# Replacements in a nanobody against FlgA

The target is the flagella basal body P-ring formation protein FlgA, from the Rhizobium/Agrobacterium group.

Target sequence: MRFRRMKSLAMAWFAAAGLSVMFAPAFSAGATGVDGTGMGTAVVPTEVIYPGDIIGSGQLEEVDVTNPNLSGDYARTIRDVTGRVSKRTLLPGRTISISALRQPFAVTRGSNARLVMSMGSMTITAAGTPLDDGAVGDSVRARNLDSGIIVNGTVLENGTIRVVSK

Starting nanobody, numbered sequentially rather than by an antibody scheme: QVQLQESGGGLVQAGGSLRLSCAAAGRTSSIHSMGWFRQAPGKEREFVGTMRWSDGSTYYADSVKGRFIISRDNAKNTVYLQMNSLKPEDTAVYYCAANIYLDGGPRLVRYWGQGTQVTVSS

Computed backbone of the complex, before any changes:
């Protein structure tokens, strides 16, 4: 399999004229990339994506699948990928495996986190250091910096960890 | 956004030749490859060939290799498909495509044209 490179750019707007002009206004020129094959879509990076960074929708392109034998756990829509973090390097023009993605961490081991505990109608907070990385909803261990005690808690947004009291 | 417009389709006798053109308009700086698919009645759309824009390299389906030649206009975002030694089984609607990704084969396409009919009579 070989590709031959040619460097030539420059295209002007098409100008609808003659008899076909009747269709130009009703023909939405902006509806490119619509699935024309019936085999669904996939998502590819448009640039190299390195592990650890949050993936933005501007780094992705949704493309039509044209081969019925494409298999695996590849992401099909930009929504499947945006806001996630890749566990490995993703190359432009290649499908993205769902298993290669994770949720971004809200707390990281060794960082600063707020520990929050509800006691009846009271909320008690303390400074803490997570011992594990965790995304929102994960259970992590953290050291209470005021007491030195290691506690378990559930990661909340903004680096907060909800601790359950005994 | 990219718009693709095919032209050059028509009726041709078996053994004859035809040249298709496809002009790209819009955000053409985003184009990395251009090529052709075709679809016969009642069949799935099949890959014909592609050209990578950066280096001009080409790749063809086995059914057309040696008979079809993809070329481009150096001054424009226009690709051509020269179809030689045409057979009745080449009868199809031919679609221009842009940004064709070959992950494990000719699998992924970002932009399509509207198609142009090619009919090869026996």
């Amino acid at each position: 399999m070989r590709f031959r490179r040619m460097k030539s750019l420059a295209m002007a707007w098409f100008a609808a004229a003659g008899l076909s002009v009747m269709f130009a206004p009703a023909f939405s020129a902006g509806a490119t990339g619509v699935d024309g094959t019936g085999m669904g879509t996939a998502v590819v990076p448009t640039e190299v994506i390195y592990p650890g960074d949050i993936i933005g929708s501007g780094q992705l392109e949704e493309v039509d699948v044209t081969n019925p034998n494409l298999s695996g756990d590849y992401a099909r829509t930009i929504r499947d990928v945006t806001g996630r973090v890749s566990k490995r390097t993703l190359l432009p023009g290649r499908t993205i495996s769902i298993s290669a993605l994770r949720q971004p961490f809200a707390v990281t081991r060794g960082s600063n986190a707020r520990l929050v505990m509800s006691m009846g109608s009271m909320t008690i907070t303390a400074a803490g250091t997570p011992l594990d990385d965790g995304a929102v909803g994960d259970s992590v261990r953290a050291r209470n910096l005021d007491s030195g005690i290691i506690v378990n808690g559930t990661v909340l947004e903004n680096g907060t960890i909800r601790v359950v009291s005994k | 956004q990219v718009q693709l417009q095919e032209s050059g389709g028509g009726l041709v006798q078996a053994g004859g030749s035809l040249r298709l053109s496809c002009a790209a308009a819009g955000r053409t700086s985003s184009i990395h490859s251009m090529g052709w698919f075709r679809q016969a009645p009642g069949k799935e759309r099949e890959f014909v060939g592609t050209m990578r824009w950066s280096d001009g390299s080409t790749y063809y389906a086995d059914s057309v290799k040696g008979r079809f030649i993809i070329s481009r206009d150096n001054a424009k975002n226009t690709v051509y498909l020269q179809m030689n030694s045409l057979k009745p089984e080449d009868t199809a609607v031919y679609y221009c495509a842009a940004n064709i990704y070959l992950d494990g084969g000719p699998r992924l396409v970002r932009y399509w044209g509207q198609g142009t009919q090619v009919t090869v009579s026996s």

Every structure and every effect on binding described here is computed, not measured.

## Trial 1: Y101→F

With Y101→F in the binder's CDR3, the modelled interface deteriorates. The tyrosine rests against target V44, V63 and G93 and hydrogen-bonds to target E61, whereas the phenylalanine variant cannot be placed reliably. Phenylalanine keeps the ring and lacks only the hydroxyl, which suggests that the bond to the carboxylate helps seat this residue. The starting design remains the running best.

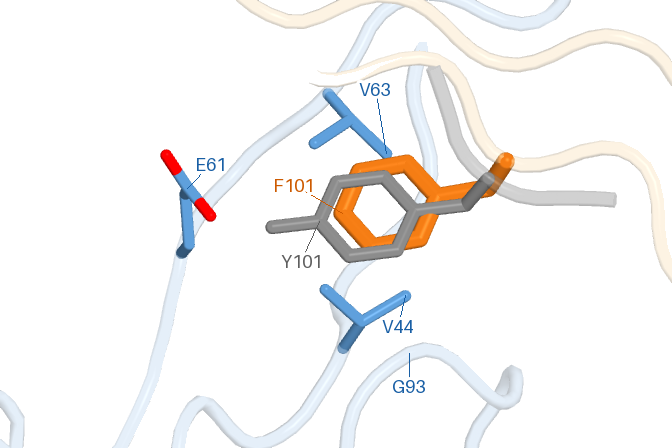
Y101→F laid onto the earlier pose, with the old side chain gray, the new one orange and target V44, E61, V63 and G93 blue. Dashes in these pictures mark polar contacts in a single prediction; the text follows the consensus of the predictions, so the two can differ.

## Trial 2: H32→N/R107→Y

The modelled interface improves with H32→N/R107→Y, and this variant becomes the running best. Binder position 32, in CDR1, has no lasting contact before or after. In CDR3, Y107 keeps the main-chain hydrogen bonds that arginine makes to target T66. The pose shifts, so that binder N99 gains a hydrogen bond to target E61, and binder P106 trades its bond to target T66 for contact with N67. This rearrangement may explain the gain, but neither replacement can be credited alone.

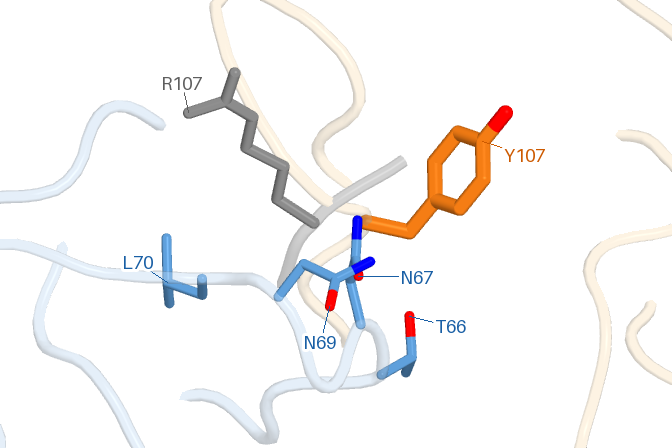
R107→Y beside target T66, N67, N69 and L70.

## Trial 3: V109→G

V109→G, in CDR3, makes the modelled interface deteriorate sharply. The valine pairs its backbone with that of target D64 and leans on target T66; with glycine, no dependable pose emerges. Glycine could form the same backbone bond in principle, so the likely cost is the loss of a branched side chain that favors an extended conformation. V109 stays.

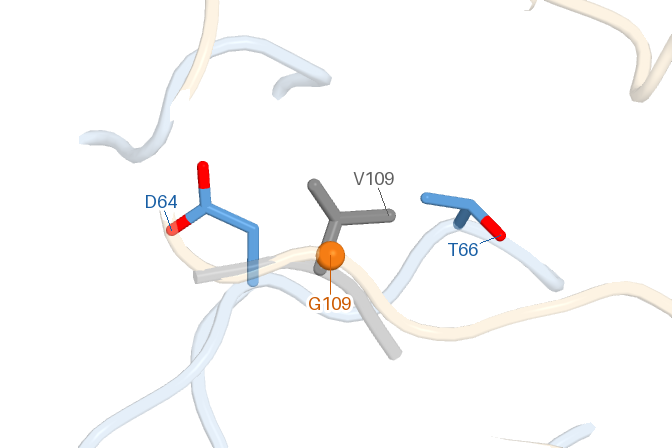
V109→G laid onto the earlier pose, with target D64 and T66.

## Trial 4: G104→S

After G104→S in CDR3, the modelled interface is essentially unchanged. The glycine has no persistent partner, while serine hydrogen-bonds to the backbone of target T95 in a shifted pose. The new bond brings no clear advantage, perhaps because it only replaces one with water. The running best keeps G104.

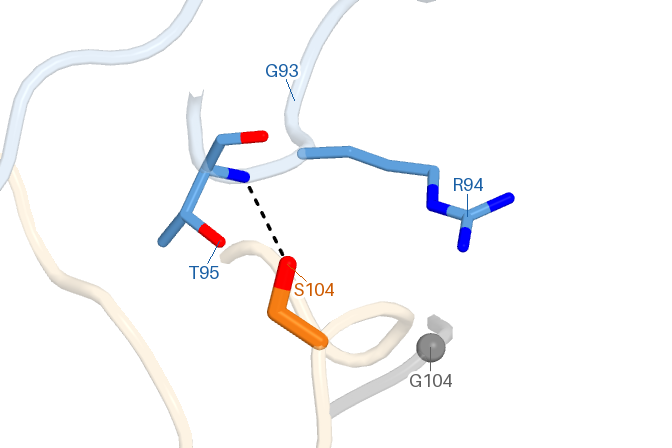
G104→S near target G93, R94 and T95, with the old binder laid onto the new pose.

## Trial 5: Y101→G/R110→V

Under the CDR3 pair Y101→G/R110→V, the modelled interface deteriorates severely. In the running best, both residues touch target V63 and engage target E61, the tyrosine through a hydrogen bond and the arginine through a salt bridge. Neither new side chain can make those polar interactions, and the variant has no trustworthy placement. The loss cannot be apportioned, and both replacements are dropped.

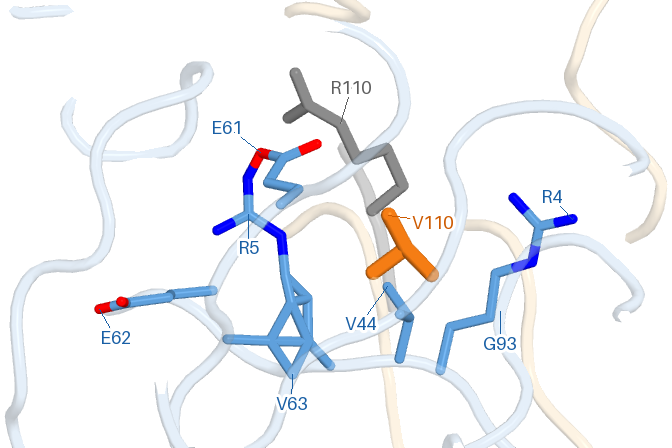
R110→V with target residues including V44, E61, E62, V63 and G93.

## Trial 6: R110→E

R110→E on its own causes a large deterioration of the modelled interface. The arginine lies along target E61 and V63 and pairs with the glutamate's charge, while the variant finds no reliable pose. A carboxylate here would face the acidic strand carrying target E61, E62 and D64, so repulsion is a plausible cause. R110 is retained.

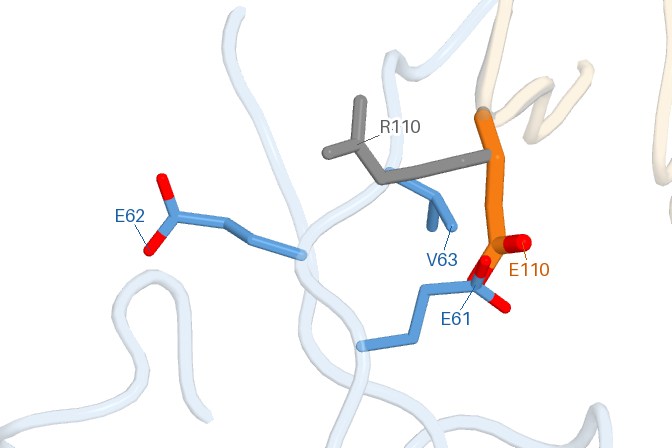
R110→E laid onto the earlier pose, with target E61, E62 and V63.

## Trial 7: Y101→D

The modelled interface deteriorates greatly with Y101→D, and the binder's position becomes uncertain. Aspartate has no ring to cover target V44, V63 and G93, and it would bring a negative charge toward target E61. Set beside the milder loss with phenylalanine, this suggests that both ring and hydroxyl contribute. The running best keeps Y101.

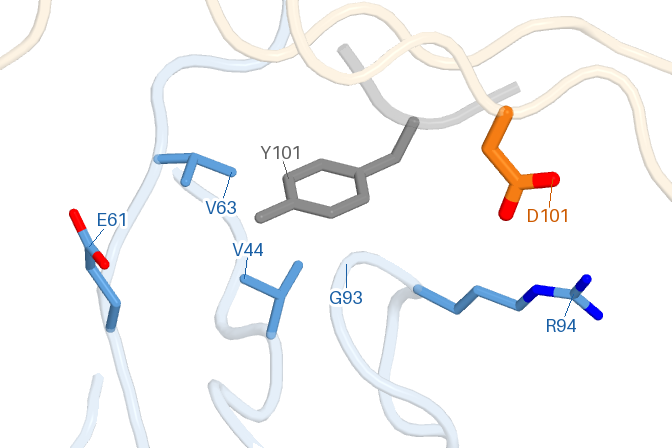
Y101→D among target V44, E61, V63, G93 and R94.

## Trial 8: P106→N/L108→D

P106→N/L108→D alters two CDR3 residues, and the modelled interface deteriorates steeply. Beforehand, the proline touches target N67 and L70, and the leucine covers target V63 and V65. Afterward there is no credible pose to inspect. Burying aspartate against valines should be costly, although this trial cannot separate that effect from the loss of proline. Neither replacement is kept.

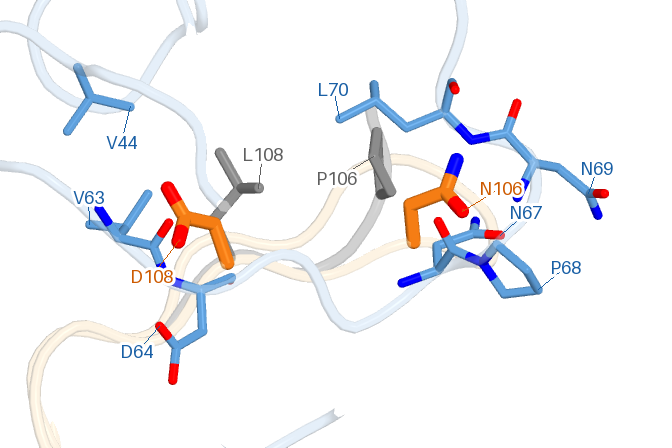
P106→N/L108→D laid onto the earlier pose, with target residues including V63, D64, N67 and L70.

## Trial 9: N99→R

With N99→R in CDR3, the modelled interface deteriorates. The asparagine hydrogen-bonds to target E61. Arginine, in a different pose, forms a salt bridge with target E47, bonds to the backbone of target V48 and lies against target Y50. These contacts look attractive individually, but apparently do not make up for leaving the earlier arrangement. N99 stays.

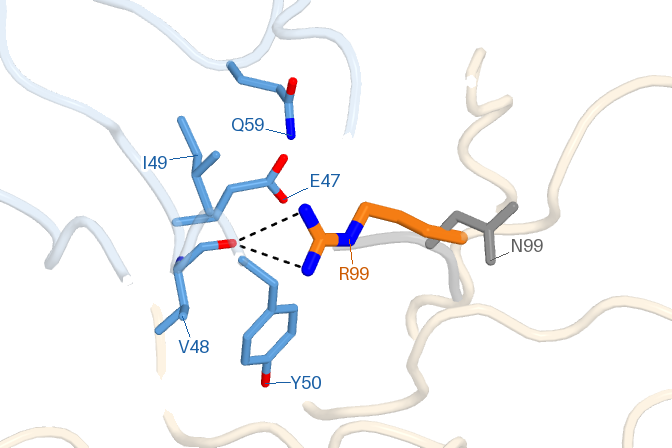
N99→R near target E47, V48, I49, Y50 and Q59, with the old binder laid onto the new pose.

## Trial 10: G104→V/Y107→T

A large deterioration of the modelled interface follows G104→V/Y107→T. Valine only grazes target R94, where glycine has no stable contact, and threonine preserves the main-chain bonds to target T66. The losses appear elsewhere as the pose shifts: binder N99 no longer bonds to target E61, and binder Y101 leaves target V44. Either branched side chain might reshape CDR3 enough to disturb those residues. The running best stands.

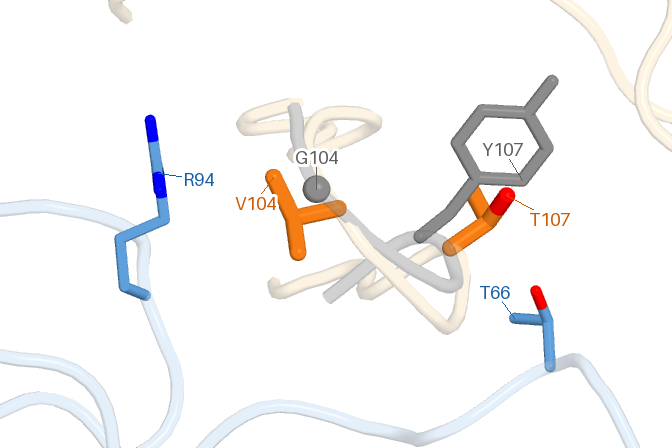
G104→V/Y107→T with target T66 and R94.

## Trial 11: Y107→P

Y107→P improves the modelled interface and is carried into the running best. Proline retains the main-chain bonds to target T66, as arginine, tyrosine and threonine do; it has no amide hydrogen, but its carbonyl can still accept hydrogen bonds. Binder R110 loses its salt bridge to target E61, so the contacts do not readily explain the gain. One possibility is that the ring holds the loop in a shape that suits the target.

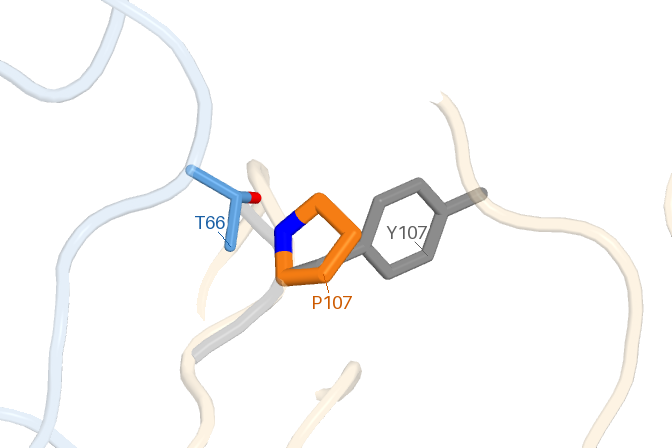
Y107→P next to target T66.

## Trial 12: N99→Q/D103→N

With N99→Q/D103→N, both in CDR3, the modelled interface deteriorates sharply. In the running best, N99 bonds to target E61 and D103 sits against target R94, but the variant cannot be positioned with confidence. Glutamine may be too long for the same bond, and asparagine gives up a negative charge beside an arginine. Either or both could be responsible, and neither is kept.

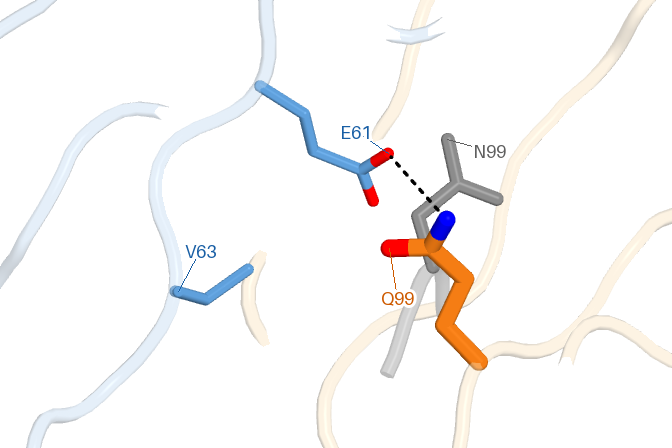
N99→Q with target E61 and V63.

## Trial 13: P106→V

The modelled interface improves with P106→V, giving a new running best. Valine meets the same target loop residues as proline: N67, N69 and L70. Elsewhere, binder D103 now nestles against target T95 and hydrogen-bonds to its backbone and side chain, while binder V109 and R110 lose contact with target T66 and V63, respectively. Releasing the proline's constraint may let the neighboring part of CDR3 settle closer to the target.

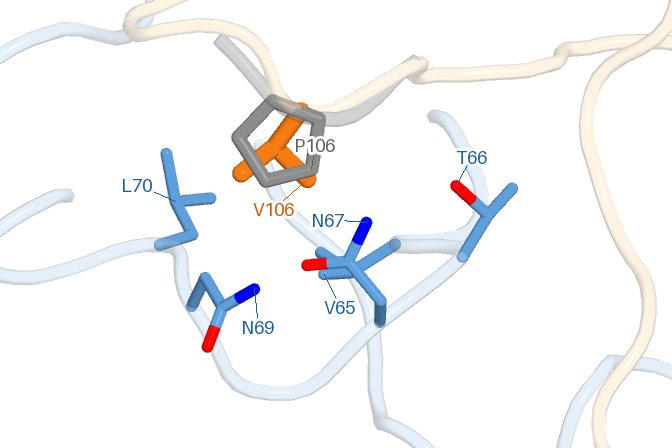
P106→V against target V65, T66, N67, N69 and L70.

## Trial 14: Y101→S/V109→R

Y101→S/V109→R makes the modelled interface deteriorate heavily. The binder adopts a different pose, without the tyrosine's contacts to target V44, E61, V63 and G93 or the valine's backbone pairing with target D64. Serine merely brushes target T66, and arginine finds no regular partner. Both positions are sensitive to single replacements in earlier trials, so both may contribute. The pair is discarded.

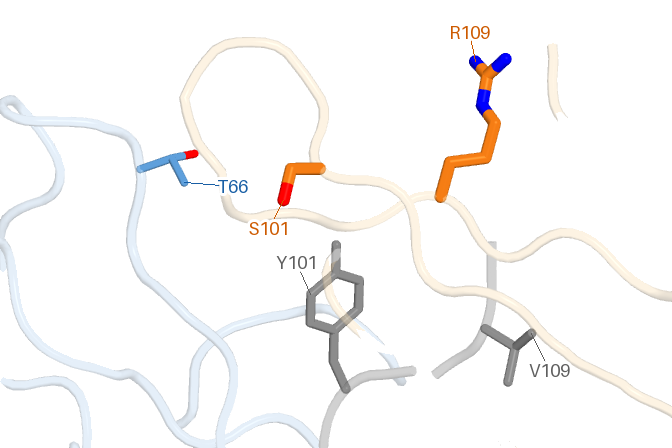
Y101→S/V109→R near target T66, with the old binder laid onto the new pose.

## Trial 15: V106→N/L108→F

V106→N/L108→F leaves the modelled interface about level. Phenylalanine keeps the leucine's contacts with target V63 and V65 and also reaches target A42, L70 and T95. Asparagine exchanges the valine's packing for a hydrogen bond to target N67. As the pose shifts, binder P107 loses its backbone-to-backbone bond with target T66, and binder E44 and D103 no longer rest on target M39 and T95, respectively. Gains and losses seem to cancel, and the running best is unchanged.

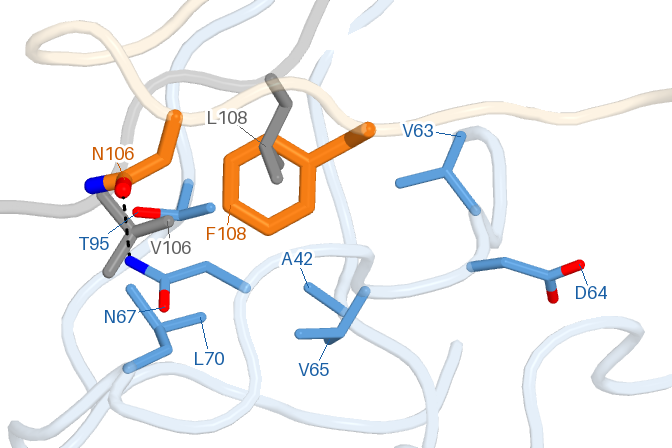
V106→N/L108→F with target residues including A42, V63, V65, N67, L70 and T95.

## Trial 16: R110→K

The modelled interface holds roughly steady with R110→K. Like arginine, lysine lies against target E61, and in a shifted pose it adds a hydrogen bond to the backbone of target E62. Given the large loss with glutamate, a long, positively charged side chain appears to suit this position, whichever basic group it carries. R110 remains in the running best.

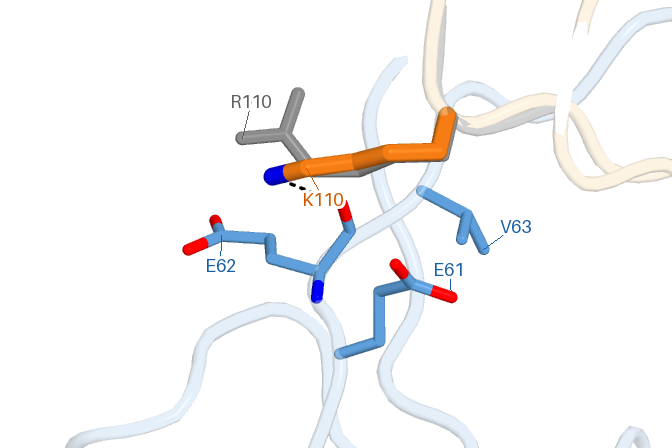
R110→K beside target E61, E62 and V63, with the old binder laid onto the new pose.

## Trial 17: L108→H/V109→N

After L108→H/V109→N, the modelled interface deteriorates severely. The leucine covers target V63 and V65 while the valine pairs with the backbone of target D64; the variant yields no convincing pose. More polar side chains probably fit this hydrophobic patch poorly, and asparagine favors an extended backbone less than valine does. Their separate effects are unresolved, and neither is carried forward.

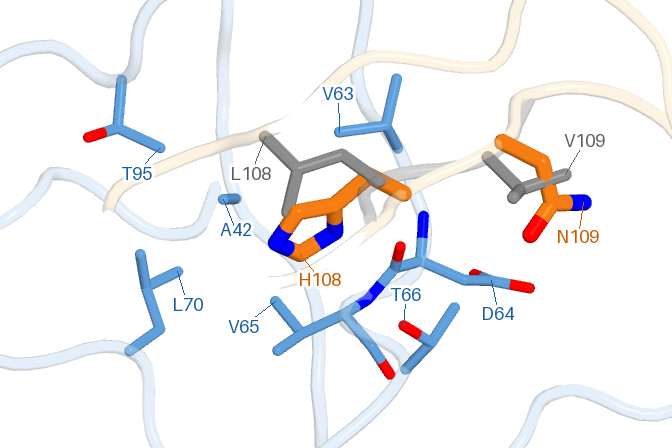
L108→H/V109→N laid onto the earlier pose, with target residues including V63, D64, V65 and T66.

## Trial 18: V106→N

V106→N alone makes no appreciable difference to the modelled interface. Asparagine keeps the valine's contacts with target N67 and L70, loses target N69 and adds a hydrogen bond to N67. The pose shifts, and binder D103, P107 and W112 lose their packing against target T95, T66 and T37, respectively. The running best keeps V106. This tolerance points to L108→D as the likelier cause of the loss in trial 8, although the surrounding sequence differs.

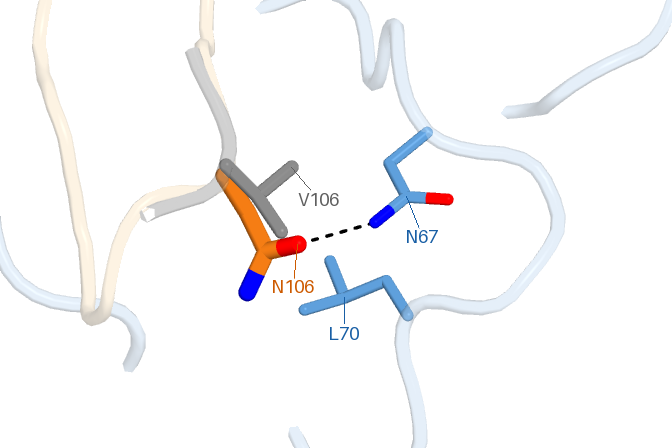
V106→N near target N67 and L70, with the old binder laid onto the new pose.

## The resulting design

The overall best is the design from trial 13, which carries H32→N/P106→V/R107→P relative to the start. Its modelled interface is greatly improved over the starting one and is predicted with confidence.

Final sequence: QVQLQESGGGLVQAGGSLRLSCAAAGRTSSINSMGWFRQAPGKEREFVGTMRWSDGSTYYADSVKGRFIISRDNAKNTVYLQMNSLKPEDTAVYYCAANIYLDGGVPLVRYWGQGTQVTVSS

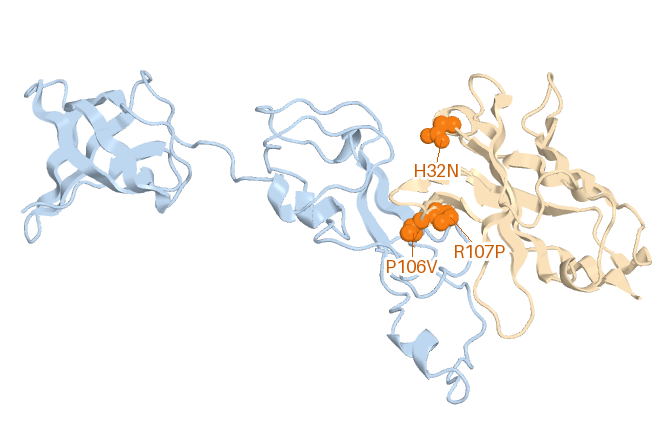
The whole final complex, with the target pale blue, the binder pale orange and the side chains that differ from the start as orange spheres.

## What FlgA wants from a binder

The predictions favor a CDR3 that runs along the target strand from E61 to V65 and onto the loop beyond it. Binder position 101 does best as tyrosine, with its ring over target V44, V63 and G93 and its hydroxyl at target E61, which binder N99 also engages. Position 108 suits a hydrophobic side chain, leucine or apparently phenylalanine, over target V63 and V65. Valine at 109 supports backbone pairing with target D64, and position 110 accepts arginine or lysine beside target E61.

Binder position 107 holds target T66 through its main chain, and proline is the most favored residue tried there. With that proline present, valine at 106 is preferred to a second proline, and asparagine does about as well as valine. Binder D103 meets target R94 and T95, next to a position 104 that tolerates glycine or serine. The untested framework residues Q1, F37, E44 and W112 complete the interface at target T32, T37, M39, D64 and T66.

The predictions disfavor removing the hydroxyl or ring at binder position 101, glycine at 109, arginine at 99, and acidic residues at 101, 110 and probably 108. They also disfavor the pairs G104→V/Y107→T, N99→Q/D103→N and L108→H/V109→N. An added hydrogen bond or salt bridge is not enough by itself: the favored designs keep Y101, L108 and the main-chain pairing in place while the loop adjusts around them.